Reading an antibody interface on a Hahella DUF6916 protein

The surface this antibody covers on the DUF6916 domain-containing protein from Hahella is made mostly of beta strands. A hydrophobic stretch of phenylalanine, valines, proline and alanine runs through it, with several glutamates nearby and a leucine and a glutamine supplied by loops.

The target sequence is: MFTHDQFQSNQDKTFYATYDSSQPPLELTLVEVSDKKELGGGFESFSVIFKAGKDKGLMPQQTCAVKNDNCGAHDIFIVPVAEKDDCYLYESVFSYKVGN

The binder is an Fv, and its starting sequences are: VH: EVTLKESGPALVKPTQTLTLTCTFSGFSLSNPSVGVGWIRQPPGKALEWLANIDHEDKKYYNPSLKNRLTISKDTSKNQVVLTMTNMDPVDTATYYCARVKLTYYDVWGQGTMVTVSS VL: DIQMTQSPSSLSASVGDRVTITCLASEDIFRILAWYQQKPGKAPKLLIYAARLLQSGVPSRFSGSGSGTDYTLTISSLQPEDFATYYCQQSFLDRYTFGGGTKVEIK

Predicted structure:
């Protein structure tokens, strides 16, 4: 699974989302990594924001395989959260138990 | 300026089929980031989702009502139509159409009151 | 079906008060949550989307927070035009559920 450190080390780098095997991967630029937040019970949470151009349309909310050359590939849930003049923004939220 | 307006009958008898038309301007359903949805509100009660339609003609229905609802669109006329069968007095409500932006209703019509009674 | 439990159902407050409204989802909705304001006889108006993002033209005294199942709308200093009914709405996996509403009244 992607870690907070992996995302921090790859700020502004390209990730590739594959959700339709008949289509080329969507290029995602990692533009924000939130701080970790304690949830209680030994759980932590953080979120990341990706940016993508509009030329391939909008990716709807779903779990998809996301790959980065430095971090490998993992399935993550990803949600469109904003439309800008030239791009869409997507969010992924991660919650996990610390120390396991 | 984005606007939506609901049109249809103000009064419907029990068992009849309700047909509502949403006519909109200022956006197109060819845009992949937008869709149109229908929401109703009985007098003094909470909002209830009915249905959405997106640019690819994919249709989403409230599961508790899906066997009574049909949503369709005419992109060239900037219209979305909702049909609801077997109307009952409990279906008396204000019916709204609204633009879906991503997954949220960012612009709403003024609503149309539909009364179901003999 | 994801149930949205909104609380309180009503509250009375004075101008200048800090107001907090809560929505609880029956399962994780991954911040796919909106807040709407509705005044009597009017259509709802979008305030907050993605649990925390302010819609264009909405005053900064409105803020949203939360993750998982617990979500909050805060009005930092209540103004006369803020007396209305507020609704939360989730849209996880393109199924929409509204909360029961919170009526904010003048004390």
């Amino acid at each position: 699974m992607f870690t907070h450190d992996q995302f921090q080390s790859n700020q502004d780098k390209t990730f590739y989302a594959t959700y339709d095997s008949s289509q080329p991967p969507l290029e995602l630029t990692l533009v924000e990594v939130s701080d970790k937040k304690e949830l209680g019970g030994g759980f932590e949470s953080f979120s990341v924001i990706f940016k993508a151009g509009k030329d391939k349309g909008l990716m709807p909310q779903q779990t998809c395989a996301v790959k980065n050359d430095n971090c490998g590939a993992h399935d993550i849930f990803i949600v469109p959260v904003a439309e800008k003049d030239d791009c869409y923004l997507y969010e992924s939220v991660f919650s996990y138990k610390v120390g396991n | 300026e984005v606007t939506l307006k609901e049109s249809g009958p103000a009064l419907v008898k029990p068992t009849q089929t309700l047909t509502l038309t949403c006519t909109f301007s200022g956006f197109s359903l060819s845009n992949p980031s937008v869709g149109v949805g229908w929401i109703r509100q009985p007098p003094g009660k909470a909002l209830e989702w009915l249905a959405n339609i997106d640019h690819e003609d994919k249709k989403y229905y409230n599961p508790s009502l899906k066997n009574r609802l049909t949503i369709s669109k005419d992109t060239s006329k900037n219209q979305v139509v909702l049909t609801m069968t077997n109307m009952d007095p409990v279906d008396t409500a204000t019916y709204y159409c609204a633009r879906v932006k991503l997954t949220y209703y960012d612009v709403w019509g003024q609503g149309t009151m539909v009364t179901v009674s003999s | 079906d994801i149930q949205m439990t909104q609380s309180p159902s009503s509250l009375s407050a004075s101008v200048g008060d800090r107001v907090t409204i809560t929505c609880l989802a029956s399962e994780d909705i991954f911040r796919i949550l909106a807040w709407y304001q509705q005044k009597p006889g009017k259509a709802p108006k979008l305030l907050i989307y993605a649990a925390r993002l302010l819609q264009s033209g909405v005053p900064s005294r409105f803020s949203g927070s939360g993750s998982g199942t617990d979500y909050t709308l805060t009005i930092s200093s209540l103004q006369p035009e803020d007396f209305a009914t507020y609704y939360c709405q989730q849209s996880f996996l393109d199924r929409y559920t509204f909360g029961g509403g919170t009526k904010v009244e003048i004390k």

Binder residues carry HC for the heavy chain or LC for the light chain, and residues without either belong to the target. Numbering is sequential along each chain and follows no antibody scheme. All structures here are predicted, and every verdict on binding is computed from their interfaces rather than measured. Each step makes one or two replacements in the parent, meaning the best design so far.

Step 1, LC A50L, leaves the antibody a far weaker predicted binder. In the parent, this CDR-L2 alanine rests against target V81. The leucine variant cannot be placed reliably on the target, so its contacts are unknown. A likely reading is that the space beside V81 fits a methyl group but not a larger, branched side chain. The alanine stays.

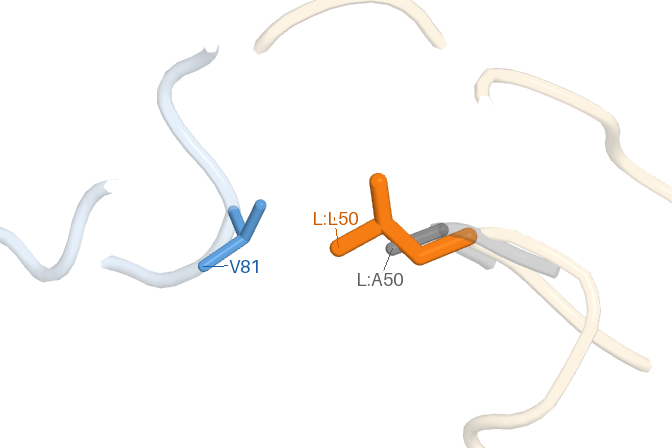
LC A50L beside target V81, with the old side chain gray, the new one orange and the target residue blue. The close-ups each come from a single predicted structure, whose polar contacts are dashed; the text counts only contacts that most of the models share.

With HC S33Q and LC R52K in step 2, the predicted affinity falls steeply. HC S33, in CDR-H1, hydrogen bonds to E83 and lies against Y88, while LC R52, in CDR-L2, forms a salt bridge with E91. Glutamine is still polar and lysine still positive, but each changes the reach and geometry of the side chain. No dependable complex emerges, and we cannot divide the blame. Both replacements are dropped.

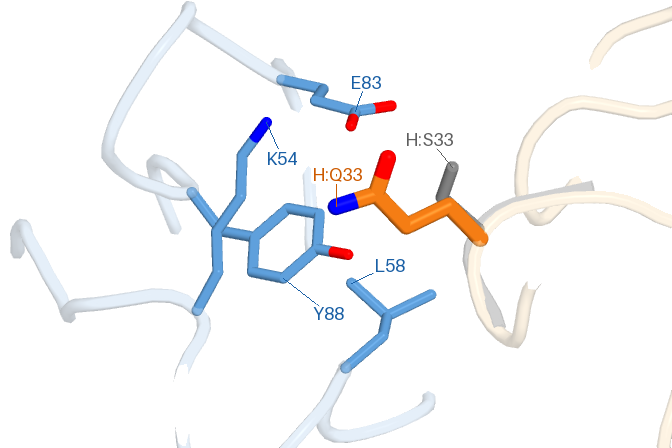
HC S33Q laid onto the parent's pose, with target K54, L58, E83 and Y88.

In step 3, the computed ranking places LC R31H with LC Y49F above the parent. The CDR-L1 arginine hydrogen bonds to S47, pairs with E91 and touches V93. Histidine gives up the S47 bond and the salt bridge, but hydrogen bonds to E91 and lies against both E91 and V93. Framework position LC 49 only grazes V81 with either ring. The contacts suggest that a compact ring suits LC 31, though this step alone cannot assign credit. Both replacements enter the new parent.

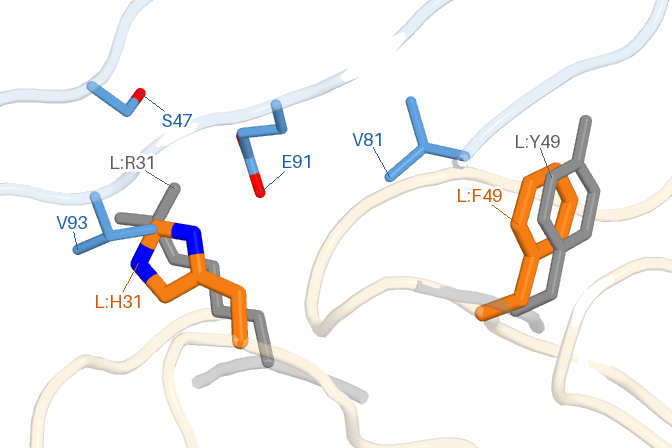
LC R31H and LC Y49F, with target S47, V81, E91 and V93.

If we introduce LC F49Y in step 4, we see essentially steady predicted binding. Restoring the hydroxyl leaves the same glancing contact with V81. Because this reverses half of the previous step at no clear cost, it points to LC H31 as the source of that gain. The parent keeps LC F49.

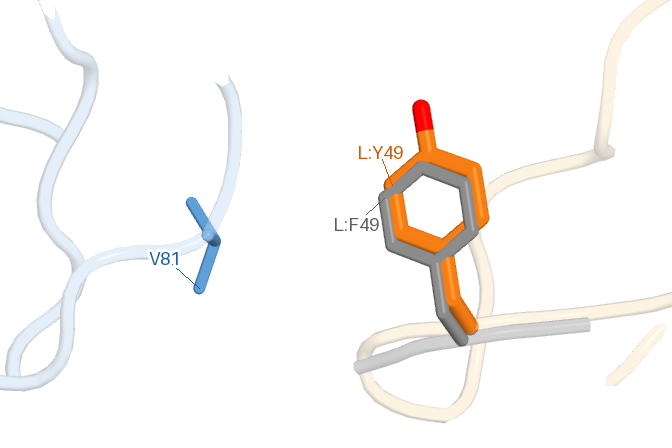
LC F49Y beside target V81.

Step 5, LC H31G, yields a binder expected to grip the target less firmly than the parent does. Glycine has no side chain to reach E91 or V93, and the position loses all consistent contact with the target. The histidine's hydrogen bond and packing therefore seem useful, and it is retained.

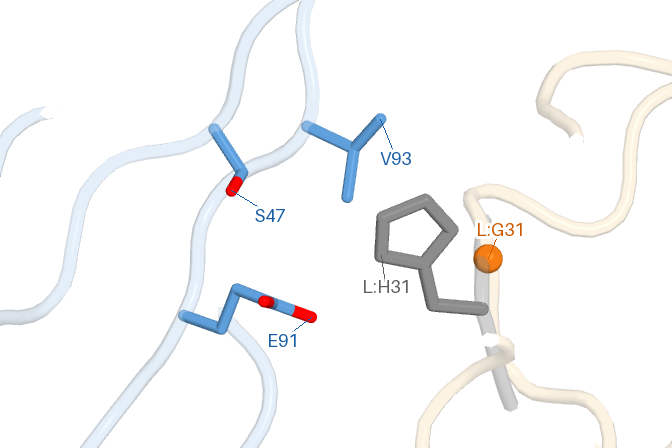
LC H31G, with target S47, E91 and V93.

In terms of modelled binding, LC S91D in step 6 is a setback. This CDR-L3 residue hydrogen bonds to Q61 through its backbone, and aspartate does the same, so the contacts do not explain the loss. An added negative charge may be unwelcome against a surface bearing several glutamates. The parent is unchanged.

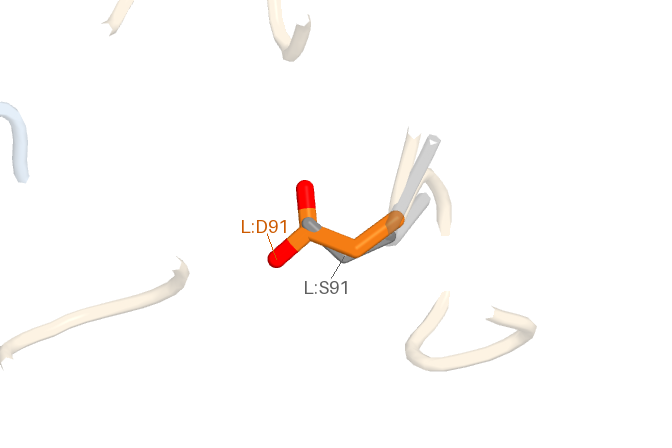
LC S91D, with no target residue close enough to be drawn.

Step 7 pairs HC S33I with LC S91R and leaves a much weaker binder in the prediction. Isoleucine presses against L58, E83 and Y88, but cannot supply serine's hydrogen bond to E83. Arginine loses the backbone bond to Q61 and only brushes that residue. Elsewhere, HC K101 stops packing against E83 and LC L93 loses both Q61 and F77, although LC F30 gains contact with V93. With both chains disturbed, either replacement could be responsible, and neither is kept.

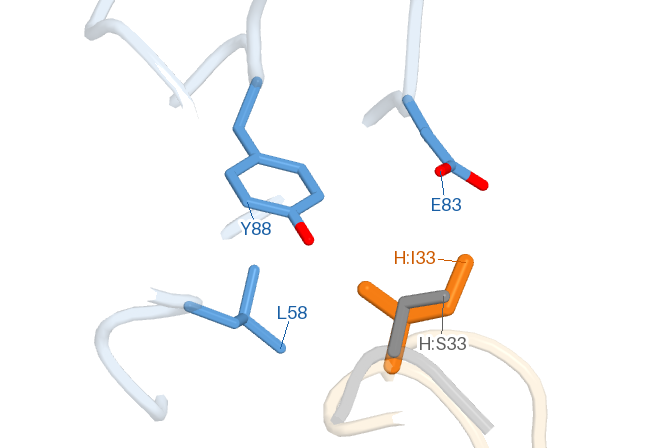
HC S33I, with target L58, E83 and Y88.

With LC S91H and LC L93H in step 8, the computed affinity falls. In the parent, both positions bond to Q61 through the backbone, and the leucine also leans on F77. Afterward, LC H91 merely skims Q61 and LC H93 has no lasting contact. CDR-L3 appears to lose part of its hold, though we cannot separate the two histidines' effects. The parent stands.

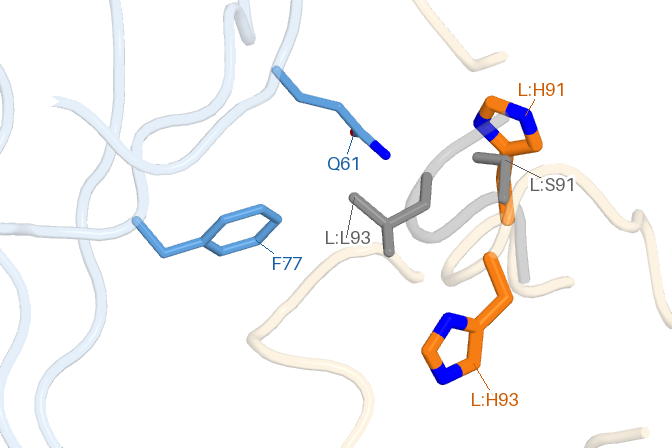
LC L93H and LC S91H, with target Q61 and F77.

The prediction for step 9, HC T103E, places it below the parent. Threonine and glutamate alike make only marginal contact with Q61 from CDR-H3. The visible difference is at nearby HC K101, which no longer packs against E83. Perhaps the new carboxylate draws the lysine aside or shifts the loop. The threonine remains.

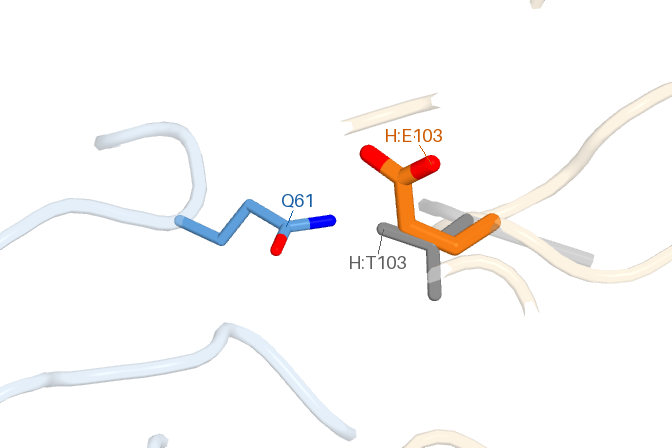
HC T103E beside target Q61.

If we introduce LC F30L in step 10, we see far looser modelled binding. The CDR-L1 phenylalanine meets target F77, as do LC I32, LC F92 and LC L93. Leucine is also hydrophobic, yet the variant finds no trustworthy position on the target. This suggests that the broad, flat ring matters beyond simple greasiness, and the parent keeps it.

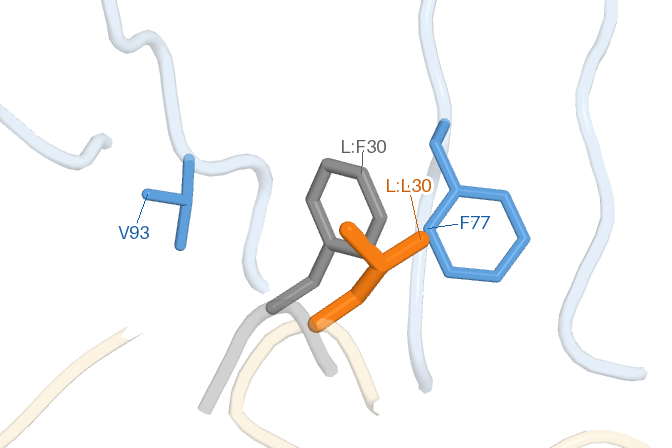
LC F30L, with target F77 and V93.

Step 11, LC S91R alone, yields a binder predicted to grip about as firmly as the parent. The backbone bond to Q61 fades to a light touch and LC L93 leaves F77, while LC F30 picks up V93, possibly in compensation. The replacement is not adopted. Since arginine is tolerated by itself, the large loss in step 7 points to HC S33I, alone or in that combination.

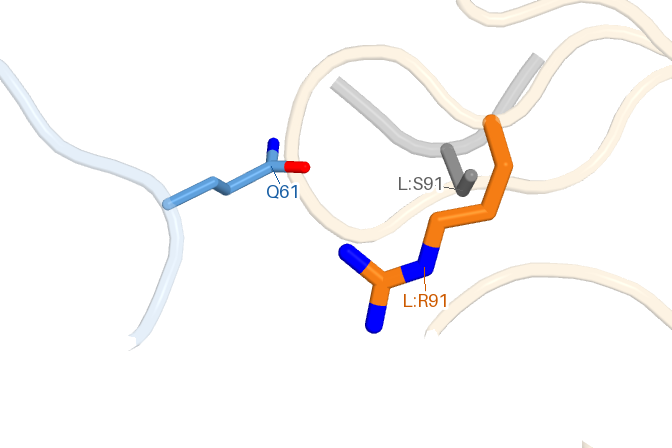
LC S91R beside target Q61.

In terms of predicted binding, HC S33I with LC L53I in step 12 is a long way behind the parent. The first removes the hydroxyl that bonds to E83, and the second reshapes a CDR-L2 side chain that scarcely reaches V81. There is no reliable complex to inspect. Suspicion falls again on HC 33, but LC L53I is not tested separately and may contribute. Both are discarded.

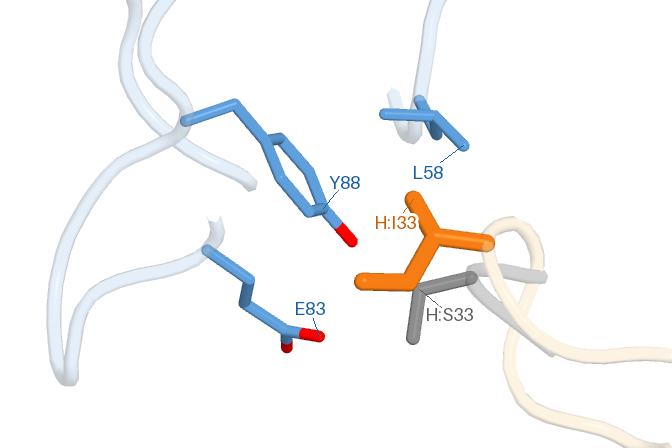
HC S33I laid onto the parent's pose, with target L58, E83 and Y88.

Step 13, HC L102F, leaves the antibody a stronger predicted binder. The CDR-H3 leucine already nestles against L58, P80, V81 and A82. Phenylalanine preserves these contacts and extends to E83 and Y88. The patch appears wide enough for an aromatic ring, which probably buries more of its nonpolar surface. This variant becomes the parent.

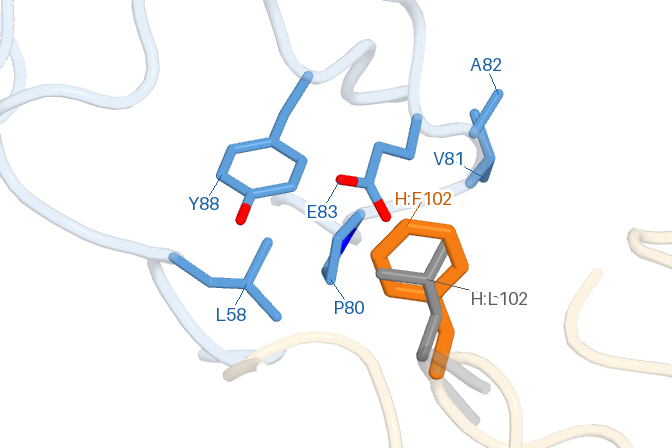
HC L102F, with target L58, P80, V81, A82, E83 and Y88.

With HC V34L in step 14, the expected affinity stays about where it was. Neither side chain makes a persistent target contact from this CDR-H1 position, so a modest change in hydrophobic bulk presumably has little to act on. The valine is kept.

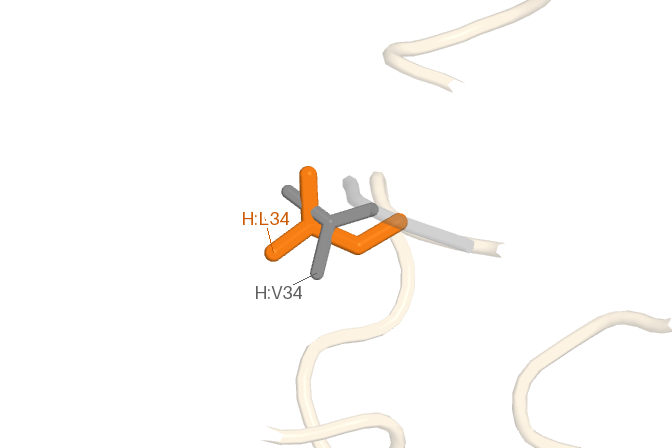
HC V34L, with no target residue near enough to be shown.

In step 15, the computed ranking puts LC S91G above the parent. The backbone hydrogen bond to Q61 is present before and after, so the contacts offer no explanation. Glycine can adopt backbone angles that other residues find costly, which may let CDR-L3 make that bond with less strain. Small size is unlikely to be the whole story, since arginine is tolerated here. The glycine is carried forward.

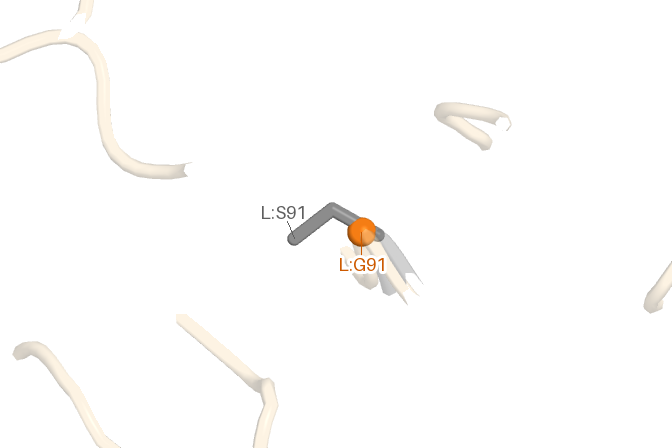
LC S91G, with no target residue close enough to appear.

If we introduce HC F102R in step 16, we see much looser predicted binding. The ring that spans L58, P80, V81, A82, E83 and Y88 gives way to a flexible, charged side chain, and no convincing bound arrangement results. Even with E83 nearby, burying a charge on this largely nonpolar patch is probably too costly. The phenylalanine stays.

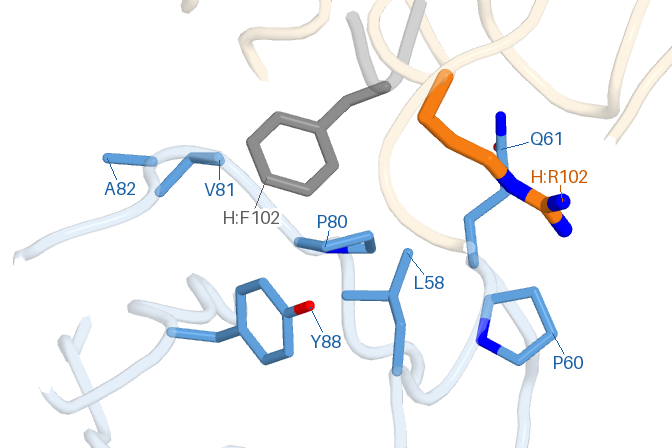
HC F102R laid onto the parent's pose, with target L58, P60, Q61, P80, V81, A82 and Y88.

The best design overall is the parent from step 15, carrying HC L102F, LC R31H, LC Y49F and LC S91G. Its predicted binding is far better than that of the start, and its interface is modelled with confidence.

Its sequences are: VH: EVTLKESGPALVKPTQTLTLTCTFSGFSLSNPSVGVGWIRQPPGKALEWLANIDHEDKKYYNPSLKNRLTISKDTSKNQVVLTMTNMDPVDTATYYCARVKFTYYDVWGQGTMVTVSS VL: DIQMTQSPSSLSASVGDRVTITCLASEDIFHILAWYQQKPGKAPKLLIFAARLLQSGVPSRFSGSGSGTDYTLTISSLQPEDFATYYCQQGFLDRYTFGGGTKVEIK

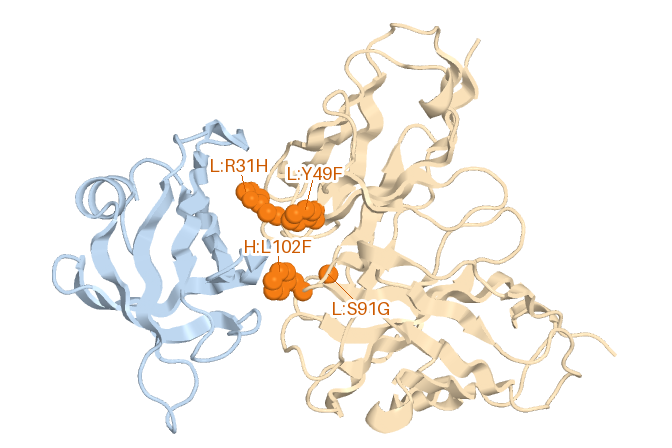
The whole final complex, with the target pale blue, the binder pale orange and the side chains that differ from the start as orange spheres.

What this target wants, as far as the predictions go, is well-fitted hydrophobic cover with polar partners for its glutamates. They favor phenylalanine at HC 102, over the patch around L58 and V81, and at LC 30, which meets F77 alongside LC I32, LC F92 and LC L93. They favor histidine at LC 31 against E91 and V93, a small alanine at LC 50 against V81, and glycine at LC 91, whose backbone joins that of LC L93 in holding Q61.

The favored design also meets E83 with HC S33 and HC K101, and E32 and E91 with LC R52, although the serine and arginine are changed only in paired replacements and the lysine not at all. The predictions argue against arginine at HC 102, bulk at LC 50, loss of the rings at LC 30 and LC 31, and acidic side chains at LC 91 or HC 103. They are largely indifferent to the conservative replacements tried at LC 49 and HC 34, where there is little or no contact with the target.